# Mutational analysis of a minibinder against a Wohlfahrtiimonas helix-turn-helix regulator

A surface built mostly from loops, with aliphatic side chains interspersed among acidic and basic ones, poses a chemical problem: a binder must cover the nonpolar groups without stranding charges away from water. Such a site on a helix-turn-helix transcriptional regulator from Wohlfahrtiimonas was the target of a 94-residue minibinder.

Target sequence: MNTVTTTTTTVVEETVTRLDPLLTVQDLAEIFKMSEEHVKQRIVTQSDFPKPIRLTKNGYPRYKASEVQAFIDSRKEDPYGIN

Starting binder sequence: SEQAKKELVGDVKQILDSEMRQATGQINKALAKGGDDAAAKIEDVYNDGKDVAEALFKLVQPQVKSSAKADGQLKSVVSDFLKKLEALKEKALS

Here is the predicted structure of the unmutated complex.
């Protein structure tokens, strides 16, 4: 039975939790080609836009890049589907 | 692994580079607007950036402190950010 050797090798290697890039309203404005005011008032307020992350209690809002990408993907027109 | 810890430190650097862009933009807006509240706004931006860097350090250091190289890189990234942030504040208030 050689499974113990494989398990021992796996246990030796530590895993770390990677961090997604976090986007500010300024970053979103550049990505969407809009003003920061438009993003604050019209984009991040949409019900299906990702919820903000605050790294500190009173910090500025940030958004996971992967979740923003999913929002963008969800707005792609599907010639065969319904939206 | 050492590569995974190095990459996590890179993730921190990417977040802090974004924070520097945000802080710079906020301070430039406060300077352009002027008025009695500009200095207070600049201090708020500075304190927020410090808080972000400290939160990231506390979140990440336990994951990398077993590697002297990755721990040193993390401290350097955070220290460089704090130095630039303080310089940004001092220039804006001068």
């Amino acid at each position: 039975m050689n499974t113990v050797t494989t398990t021992t090798t796996t246990v030796v290697e530590e895993t770390v939790t990677r961090l997604d890039p976090l986007l500010t309203v300024q970053d979103l404005a550049e990505i969407f080609k809009m003003s920061e005011e438009h993003v604050k008032q019209r984009i991040v307020t949409q019900s299906d836009f990702p919820k903000p992350i605050r790294l500190t209690k009173n910090g500025y809002p940030r958004y996971k890049a992967s979740e923003v990408q999913a929002f963008i993907d969800s707005r792609k027109e599907d010639p065969y589907g319904i939206n | 692994s050492e590569q995974a810890k190095k990459e996590l430190v890179g993730d921190v650097k990417q977040i802090l580079d974004s924070e520097m862009r945000q802080a710079t933009g906020q301070i430039n807006k406060a300077l352009a607007k002027g008025g009695d509240d500009a200095a207070a706004k600049i201090e708020d931006v500075y304190n927020d950036g410090k808080d972000v860097a400290e939160a990231l350090f506390k979140l990440v250091q336990p994951q990398v402190k077993s590697s002297a190289k990755a721990d040193g890189q993390l401290k350097s990234v955070v220290s460089d950010f704090l130095k630039k942030l303080e310089a940004l504040k001092e220039k804006a208030l001068s």

All structures and outcomes described here came from computational prediction, not from measurement. Binder helix 1 supplied most of the initial contacts and helix 2 the remainder. Each step was made on, and compared with, the best design so far.

## Step 1: p.Ala4Leu

The mutation p.Ala4Leu left the predicted hold on the target neither tighter nor looser. In binder helix 1, both alanine and leucine rested against target Val16. The larger side chain found no additional partner, and alanine was retained.

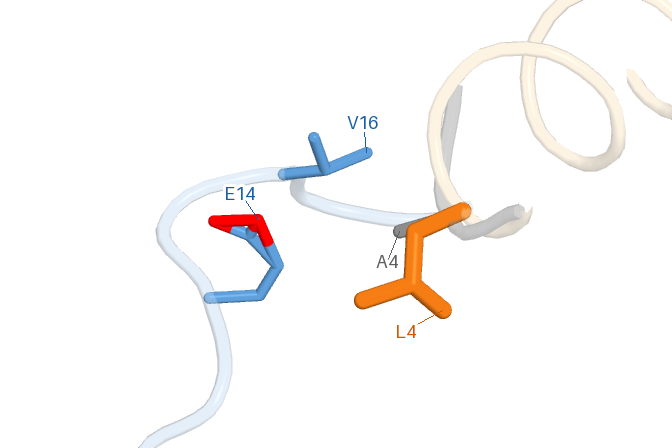
Binder p.Ala4Leu beside target Glu14 and Val16, with the old side chain in gray, the new one in orange and target residues in blue. Dashes in these pictures mark polar contacts in a single prediction; the discussion ignores those that don't recur across predictions.

## Step 2: p.Glu19Ala

With p.Glu19Ala, the binder was predicted to rank above the best design so far, and the mutation was carried forward. The helix 1 glutamate had formed a salt bridge with target Arg62, which alanine only grazed. Binder Gln22, however, gained a hydrogen bond to that arginine and packing against target Tyr60, suggesting that the smaller residue let its neighbor settle more favorably.

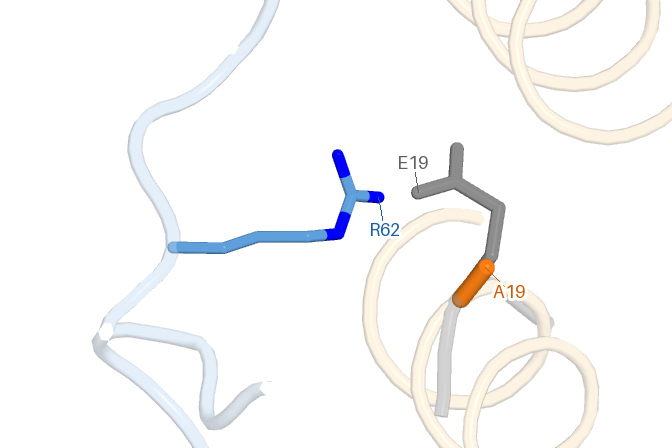
Binder p.Glu19Ala beside target Arg62.

## Step 3: p.Lys5Asn

The mutation p.Lys5Asn amounted to a loss for predicted binding and was discarded. Lysine, early in helix 1, had paired with target Glu14, whereas the shorter, neutral asparagine merely brushed target Val16. Binder Ser66 also lost its hydrogen bond to target Glu14, and binder Arg21 its backbone hydrogen bond with target Gln26.

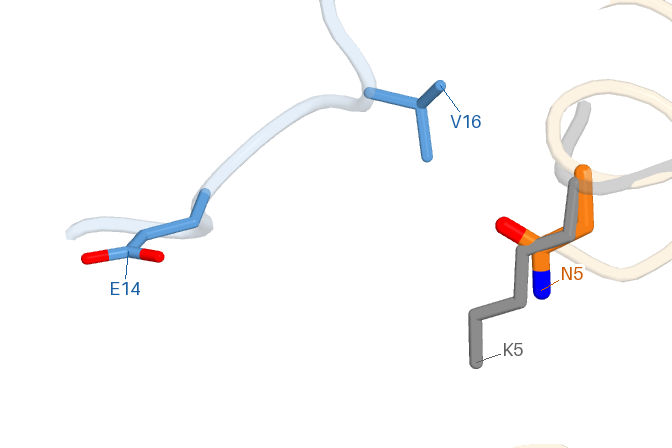
Binder p.Lys5Asn with target Glu14 and Val16.

## Step 4: p.Asp11Met

For p.Asp11Met, predicted affinity was sharply down. The helix 1 aspartate had packed against target Arg18 and Leu19, forming a salt bridge with the former and a hydrogen bond to the backbone of the latter. The variant could not be placed reliably, plausibly because methionine reproduced neither polar interaction.

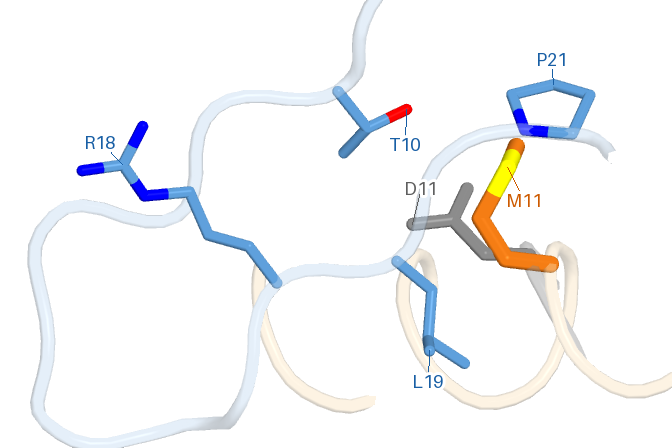
Binder p.Asp11Met among target Thr10, Arg18, Leu19 and Pro21.

## Step 5: p.Arg21Met

Variant p.Arg21Met behaved in the model as roughly equivalent to the best design so far and was not adopted. The helix 1 arginine had made a salt bridge with target Asp27 and a backbone hydrogen bond with target Gln26. Methionine only skimmed those residues and target Glu30, so both bonds appeared dispensable.

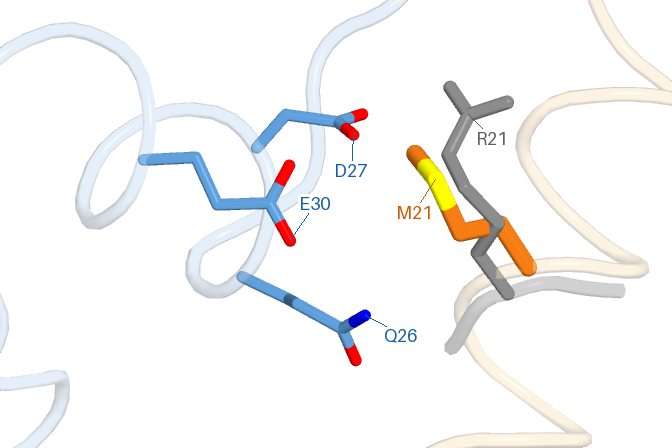
Binder p.Arg21Met near target Gln26, Asp27 and Glu30.

## Step 6: p.Lys29Met

The mutation p.Lys29Met made the predicted hold far looser. It removed a salt bridge between binder helix 1 and target Glu36, and no dependable binding mode emerged. Because methionine offered a similarly long but neutral chain, the missing charge was the likely cause.

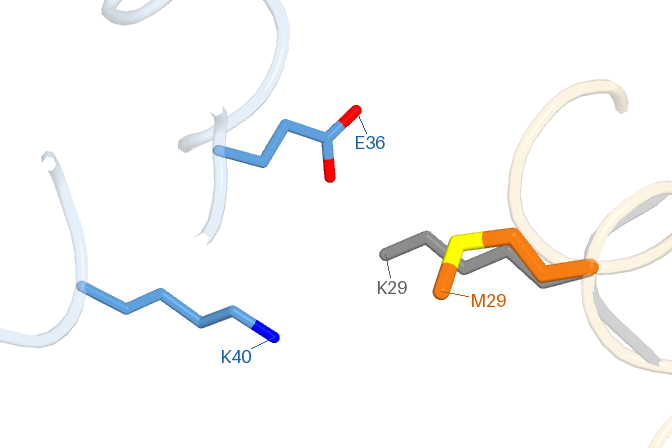
Binder p.Lys29Met, overlaid on the earlier design's pose, with target Glu36 and Lys40.

## Step 7: p.Arg21Glu + p.Ala55Gly

With p.Arg21Glu + p.Ala55Gly, the binder was predicted to rank below the best design so far. Binder Arg21 had paired with target Asp27, while binder Ala55, in helix 2, had lightly touched target Leu55. The variant's placement was uncertain. Charge repulsion or a helix loosened by glycine could have contributed, but this step did not separate them.

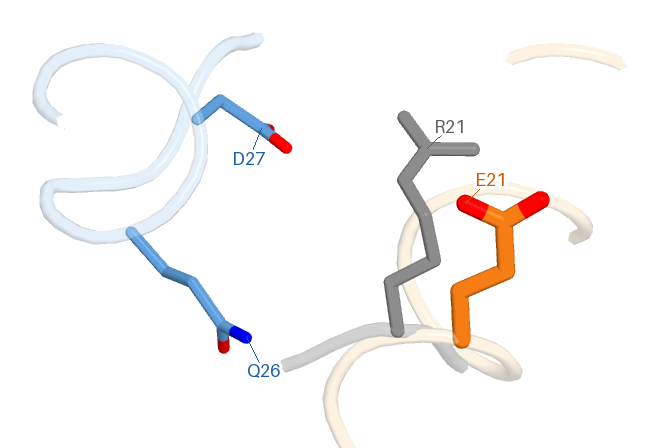
Binder p.Arg21Glu beside target Gln26 and Asp27.

## Step 8: p.Arg21Glu

Alone, p.Arg21Glu was a large loss for predicted binding. Arginine's bonds with target Gln26 and Asp27 gave way to a poorly defined complex, so the preceding step's glycine was not required for a loss. Since neutral methionine had been tolerated, repulsion from target Asp27 seemed a better explanation than the missing salt bridge.

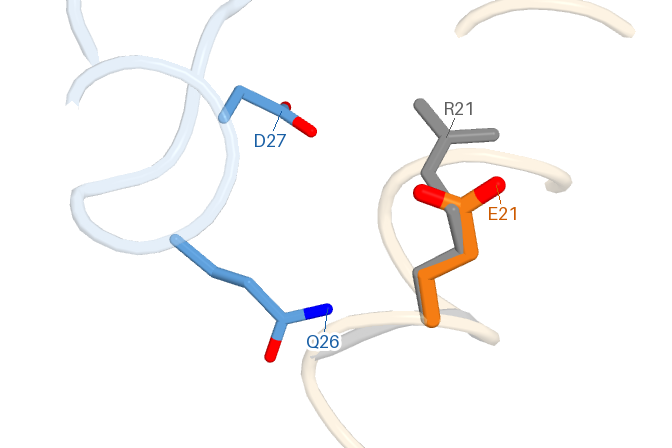
Binder p.Arg21Glu, overlaid on the earlier design's pose, with target Gln26 and Asp27.

## Step 9: p.Ser18Thr

For p.Ser18Thr, computed affinity was down. The helix 1 serine had hydrogen-bonded to target Asp27, but threonine made only glancing contact with target Leu22, Thr24 and Asp27. The backbone hydrogen bond between binder Arg21 and target Gln26 also disappeared. The added methyl group may have turned the hydroxyl away from its partner.

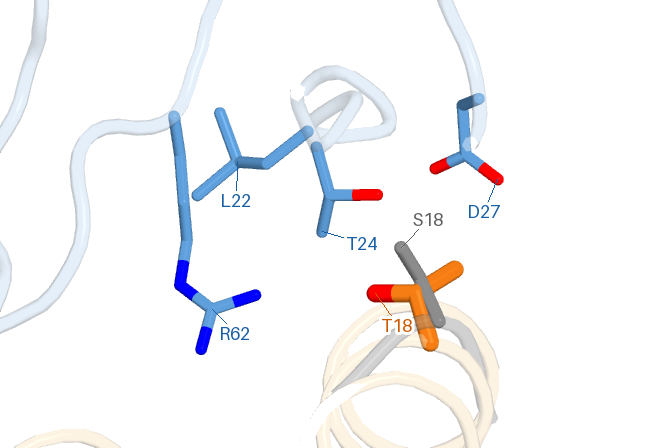
Binder p.Ser18Thr among target Leu22, Thr24, Asp27 and Arg62.

## Step 10: p.Ser18Gln

Variant p.Ser18Gln behaved as a compromised binder in the model. Glutamine exchanged serine's hydrogen bond to target Asp27 for one to the backbone of target Leu22. Binder Lys5 and Ser66 lost their bonds to target Glu14, as did binder Arg21 to target Gln26. Both replacements thus suggested that this position suited a small, unbranched donor.

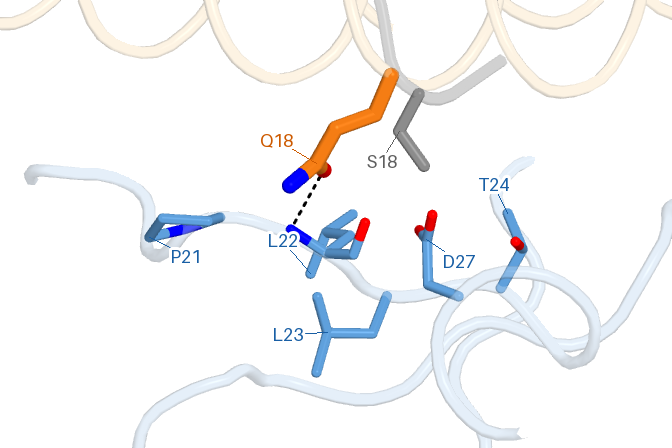
Binder p.Ser18Gln with target Pro21, Leu22, Leu23, Thr24 and Asp27.

## Step 11: p.Val52Phe

The mutation p.Val52Phe made the predicted hold far tighter and was kept alongside p.Glu19Ala. In helix 2, valine had packed against target Leu55, while phenylalanine reached target Arg62 as well. Binder Asp48 gained a hydrogen bond to the backbone of target Tyr60, although binder Gln22 lost its bond to target Arg62 and binder Asp51 its packing against target Thr56. The broad ring, suited to both aliphatic and guanidinium neighbors, probably filled space that valine had left open.

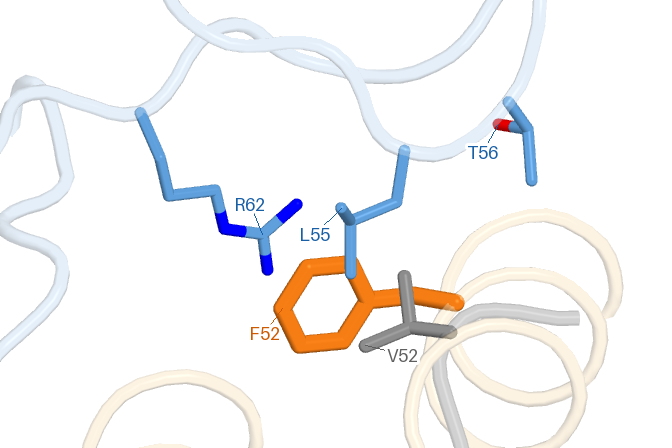
Binder p.Val52Phe beside target Leu55, Thr56 and Arg62.

## Step 12: p.Gln22Asn + p.Asp51Asn

With p.Gln22Asn + p.Asp51Asn, the binder was predicted to rank far below the best design so far. Binder Gln22 in helix 1 had lain against target Thr24 and Tyr60, and binder Asp51 in helix 2 had scarcely reached target Thr56. No reliable complex resulted, and the effects of shortening one side chain and neutralizing the other could not be distinguished.

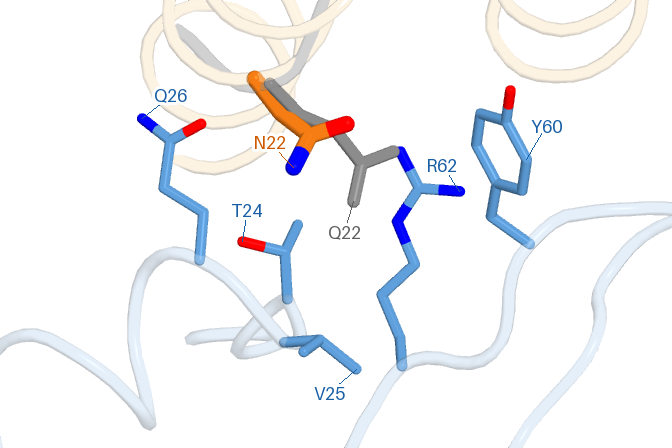
Binder p.Gln22Asn, overlaid on the earlier design's pose, with target Thr24, Val25, Gln26, Tyr60 and Arg62.

## Step 13: p.Gln22Asn + p.Gln26Arg

The pair p.Gln22Asn + p.Gln26Arg represented a large loss for modelled binding. Binder Gln26 had lightly contacted target Glu36 and Tyr60, one helical turn from where binder Gln22 met target Thr24 and Tyr60. Altering both neighbors of that tyrosine left the binder without a credible placement, and neither mutation could be singled out.

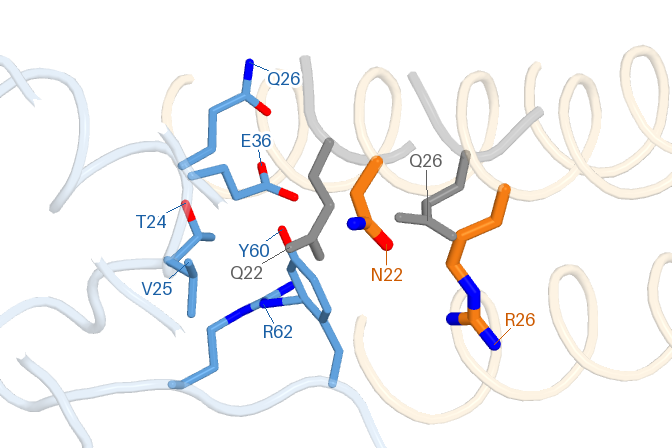
Binder p.Gln22Asn + p.Gln26Arg with target Thr24, Val25, Gln26, Glu36, Tyr60 and Arg62.

## Step 14: p.Gln26Arg

For p.Gln26Arg alone, predicted affinity was steeply down. Arginine was sufficient to make the complex uncertain in this background. Glutamine's marginal contacts with target Glu36 and Tyr60 did not explain so large an effect.

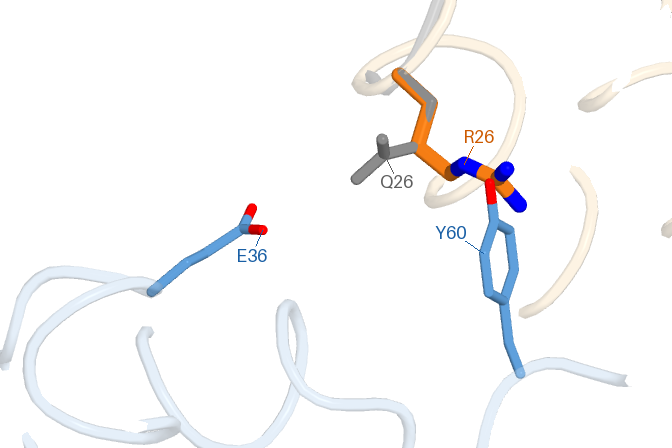
Binder p.Gln26Arg, overlaid on the earlier design's pose, with target Glu36 and Tyr60.

## Step 15: p.Gln14Asn + p.Gln26Arg

Variant p.Gln14Asn + p.Gln26Arg behaved as an improved binder in the model, and both mutations were carried forward. In helix 1, binder Gln14 had rested on target Pro21, whereas asparagine made no persistent contact. Binder Arg26 now packed against target Tyr60, a pairing suited to its long, flat-ended side chain, and binder Gln22 regained its hydrogen bond to target Arg62. Target Tyr60 lost a hydrogen bond from binder Lys41 and packing from binder Asp48.

Comparison with step 14 showed that p.Gln14Asn made the difference when arginine was present, although it was not tested alone. Shortening this side chain may have allowed the helix to reseat.

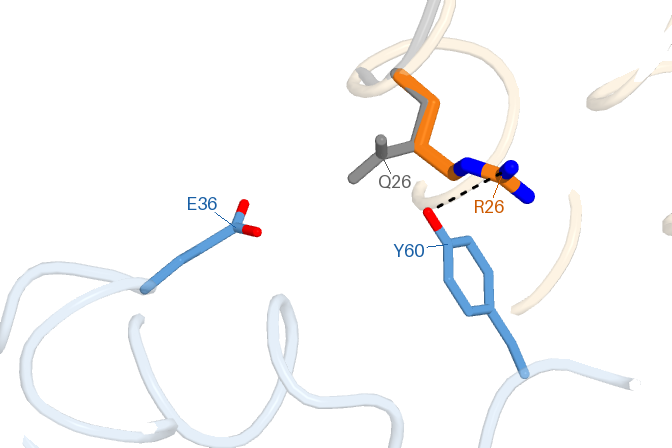
Binder p.Gln26Arg beside target Glu36 and Tyr60.

## Step 16: p.Val60Tyr

The mutation p.Val60Tyr loosened the predicted hold and was discarded. The helix 2 valine had hardly reached target Leu19; tyrosine packed against it, and binder Gln63 gained a hydrogen bond to target Thr17. These added contacts did not account for the decline.

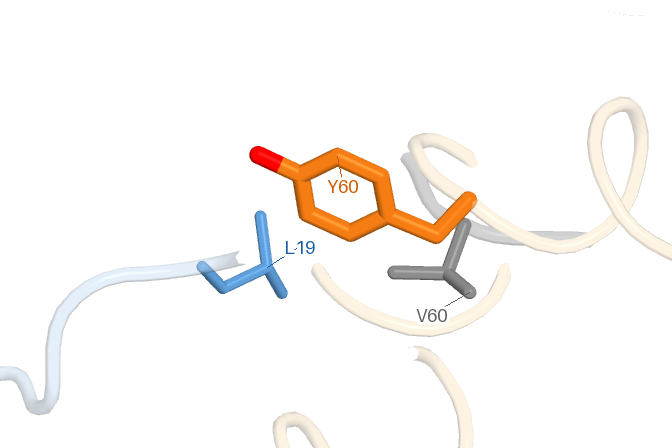
Binder p.Val60Tyr beside target Leu19.

## Step 17: p.Gln22Asn

With p.Gln22Asn, the binder was predicted to rank above the best design so far, and the mutation was kept. Asparagine preserved the packing against target Thr24 and Tyr60 but gave up the hydrogen bond to target Arg62, so the contacts left the gain unexplained. This variant differed from that of step 13 only by p.Gln14Asn, again pointing to coupling along helix 1.

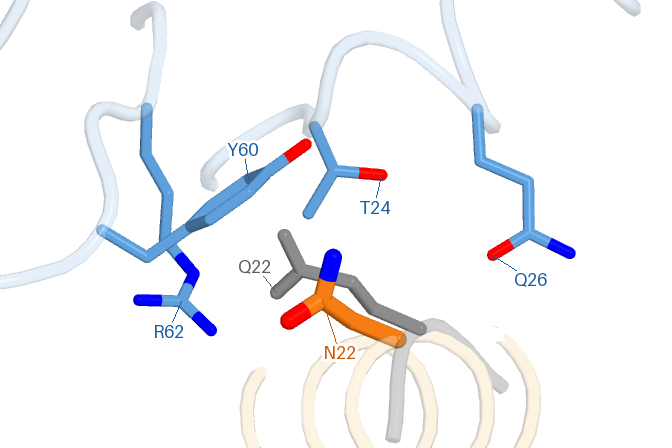
Binder p.Gln22Asn among target Thr24, Gln26, Tyr60 and Arg62.

## Step 18: p.Lys5Glu

The mutation p.Lys5Glu was a major loss for predicted binding. It put a carboxylate where lysine had paired with target Glu14, and the binder could no longer be positioned with confidence. Together with the milder loss for asparagine in an earlier background, this suggested that repulsion compounded the cost of breaking the salt bridge.

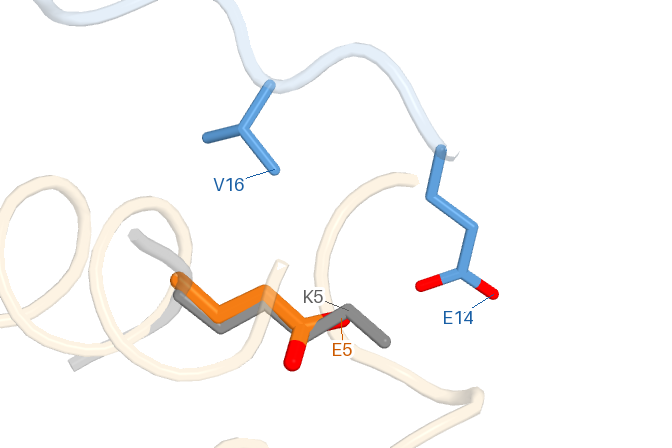
Binder p.Lys5Glu, overlaid on the earlier design's pose, with target Glu14 and Val16.

## Step 19: p.Glu7Gln

For p.Glu7Gln, computed affinity was essentially flat, and glutamate was retained. This helix 1 position still packed against target Arg18, with a hydrogen bond replacing the salt bridge. A neutral amide apparently sufficed, perhaps because binder Asp11 offered that arginine another carboxylate.

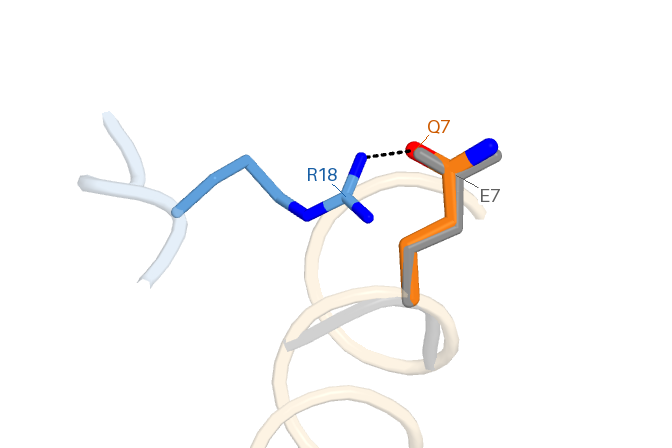
Binder p.Glu7Gln beside target Arg18.

## Final design: p.Gln14Asn + p.Glu19Ala + p.Gln22Asn + p.Gln26Arg + p.Val52Phe

The design from step 17 was the best overall. It had a confidently modelled interface and ranked far above the starting design in predicted binding.

Final binder sequence: SEQAKKELVGDVKNILDSAMRNATGRINKALAKGGDDAAAKIEDVYNDGKDFAEALFKLVQPQVKSSAKADGQLKSVVSDFLKKLEALKEKALS

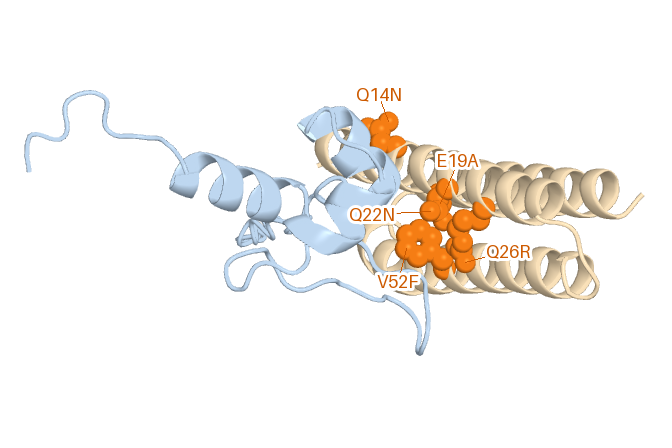
The final complex, with the target in pale blue, the binder in pale orange and side chains that differ from the start as orange spheres.

## What the predictions favored

Along the target loop from Glu14 to Leu22, the predictions favored a positive charge at binder position 5, facing target Glu14, and aspartate at position 11, engaging target Arg18 and the Leu19 backbone. Binder Ala4, Leu8 and Ile15 covered target Val16, Leu19 and Leu22, while binder Gln63 and Ser66 added hydrogen bonds.

Elsewhere, the largest predicted gain came from an aromatic ring at binder position 52, which in the final design lay against target Leu22, Leu55 and Arg62. The models also preferred serine at binder position 18, facing target Asp27, and alanine over glutamate at position 19. Binder Asn22 and Arg26 suited target Tyr60, but were favored only alongside binder Asn14.

Neutral replacements were tolerated at binder positions 7 and 21, as was leucine at 4. The predictions disfavored glutamate at binder positions 5 and 21, the neutral residues tried at 5 and 11, larger side chains at 18 and tyrosine at 60. They also favored keeping binder Lys29 over methionine, although its salt bridge was not among the final contacts.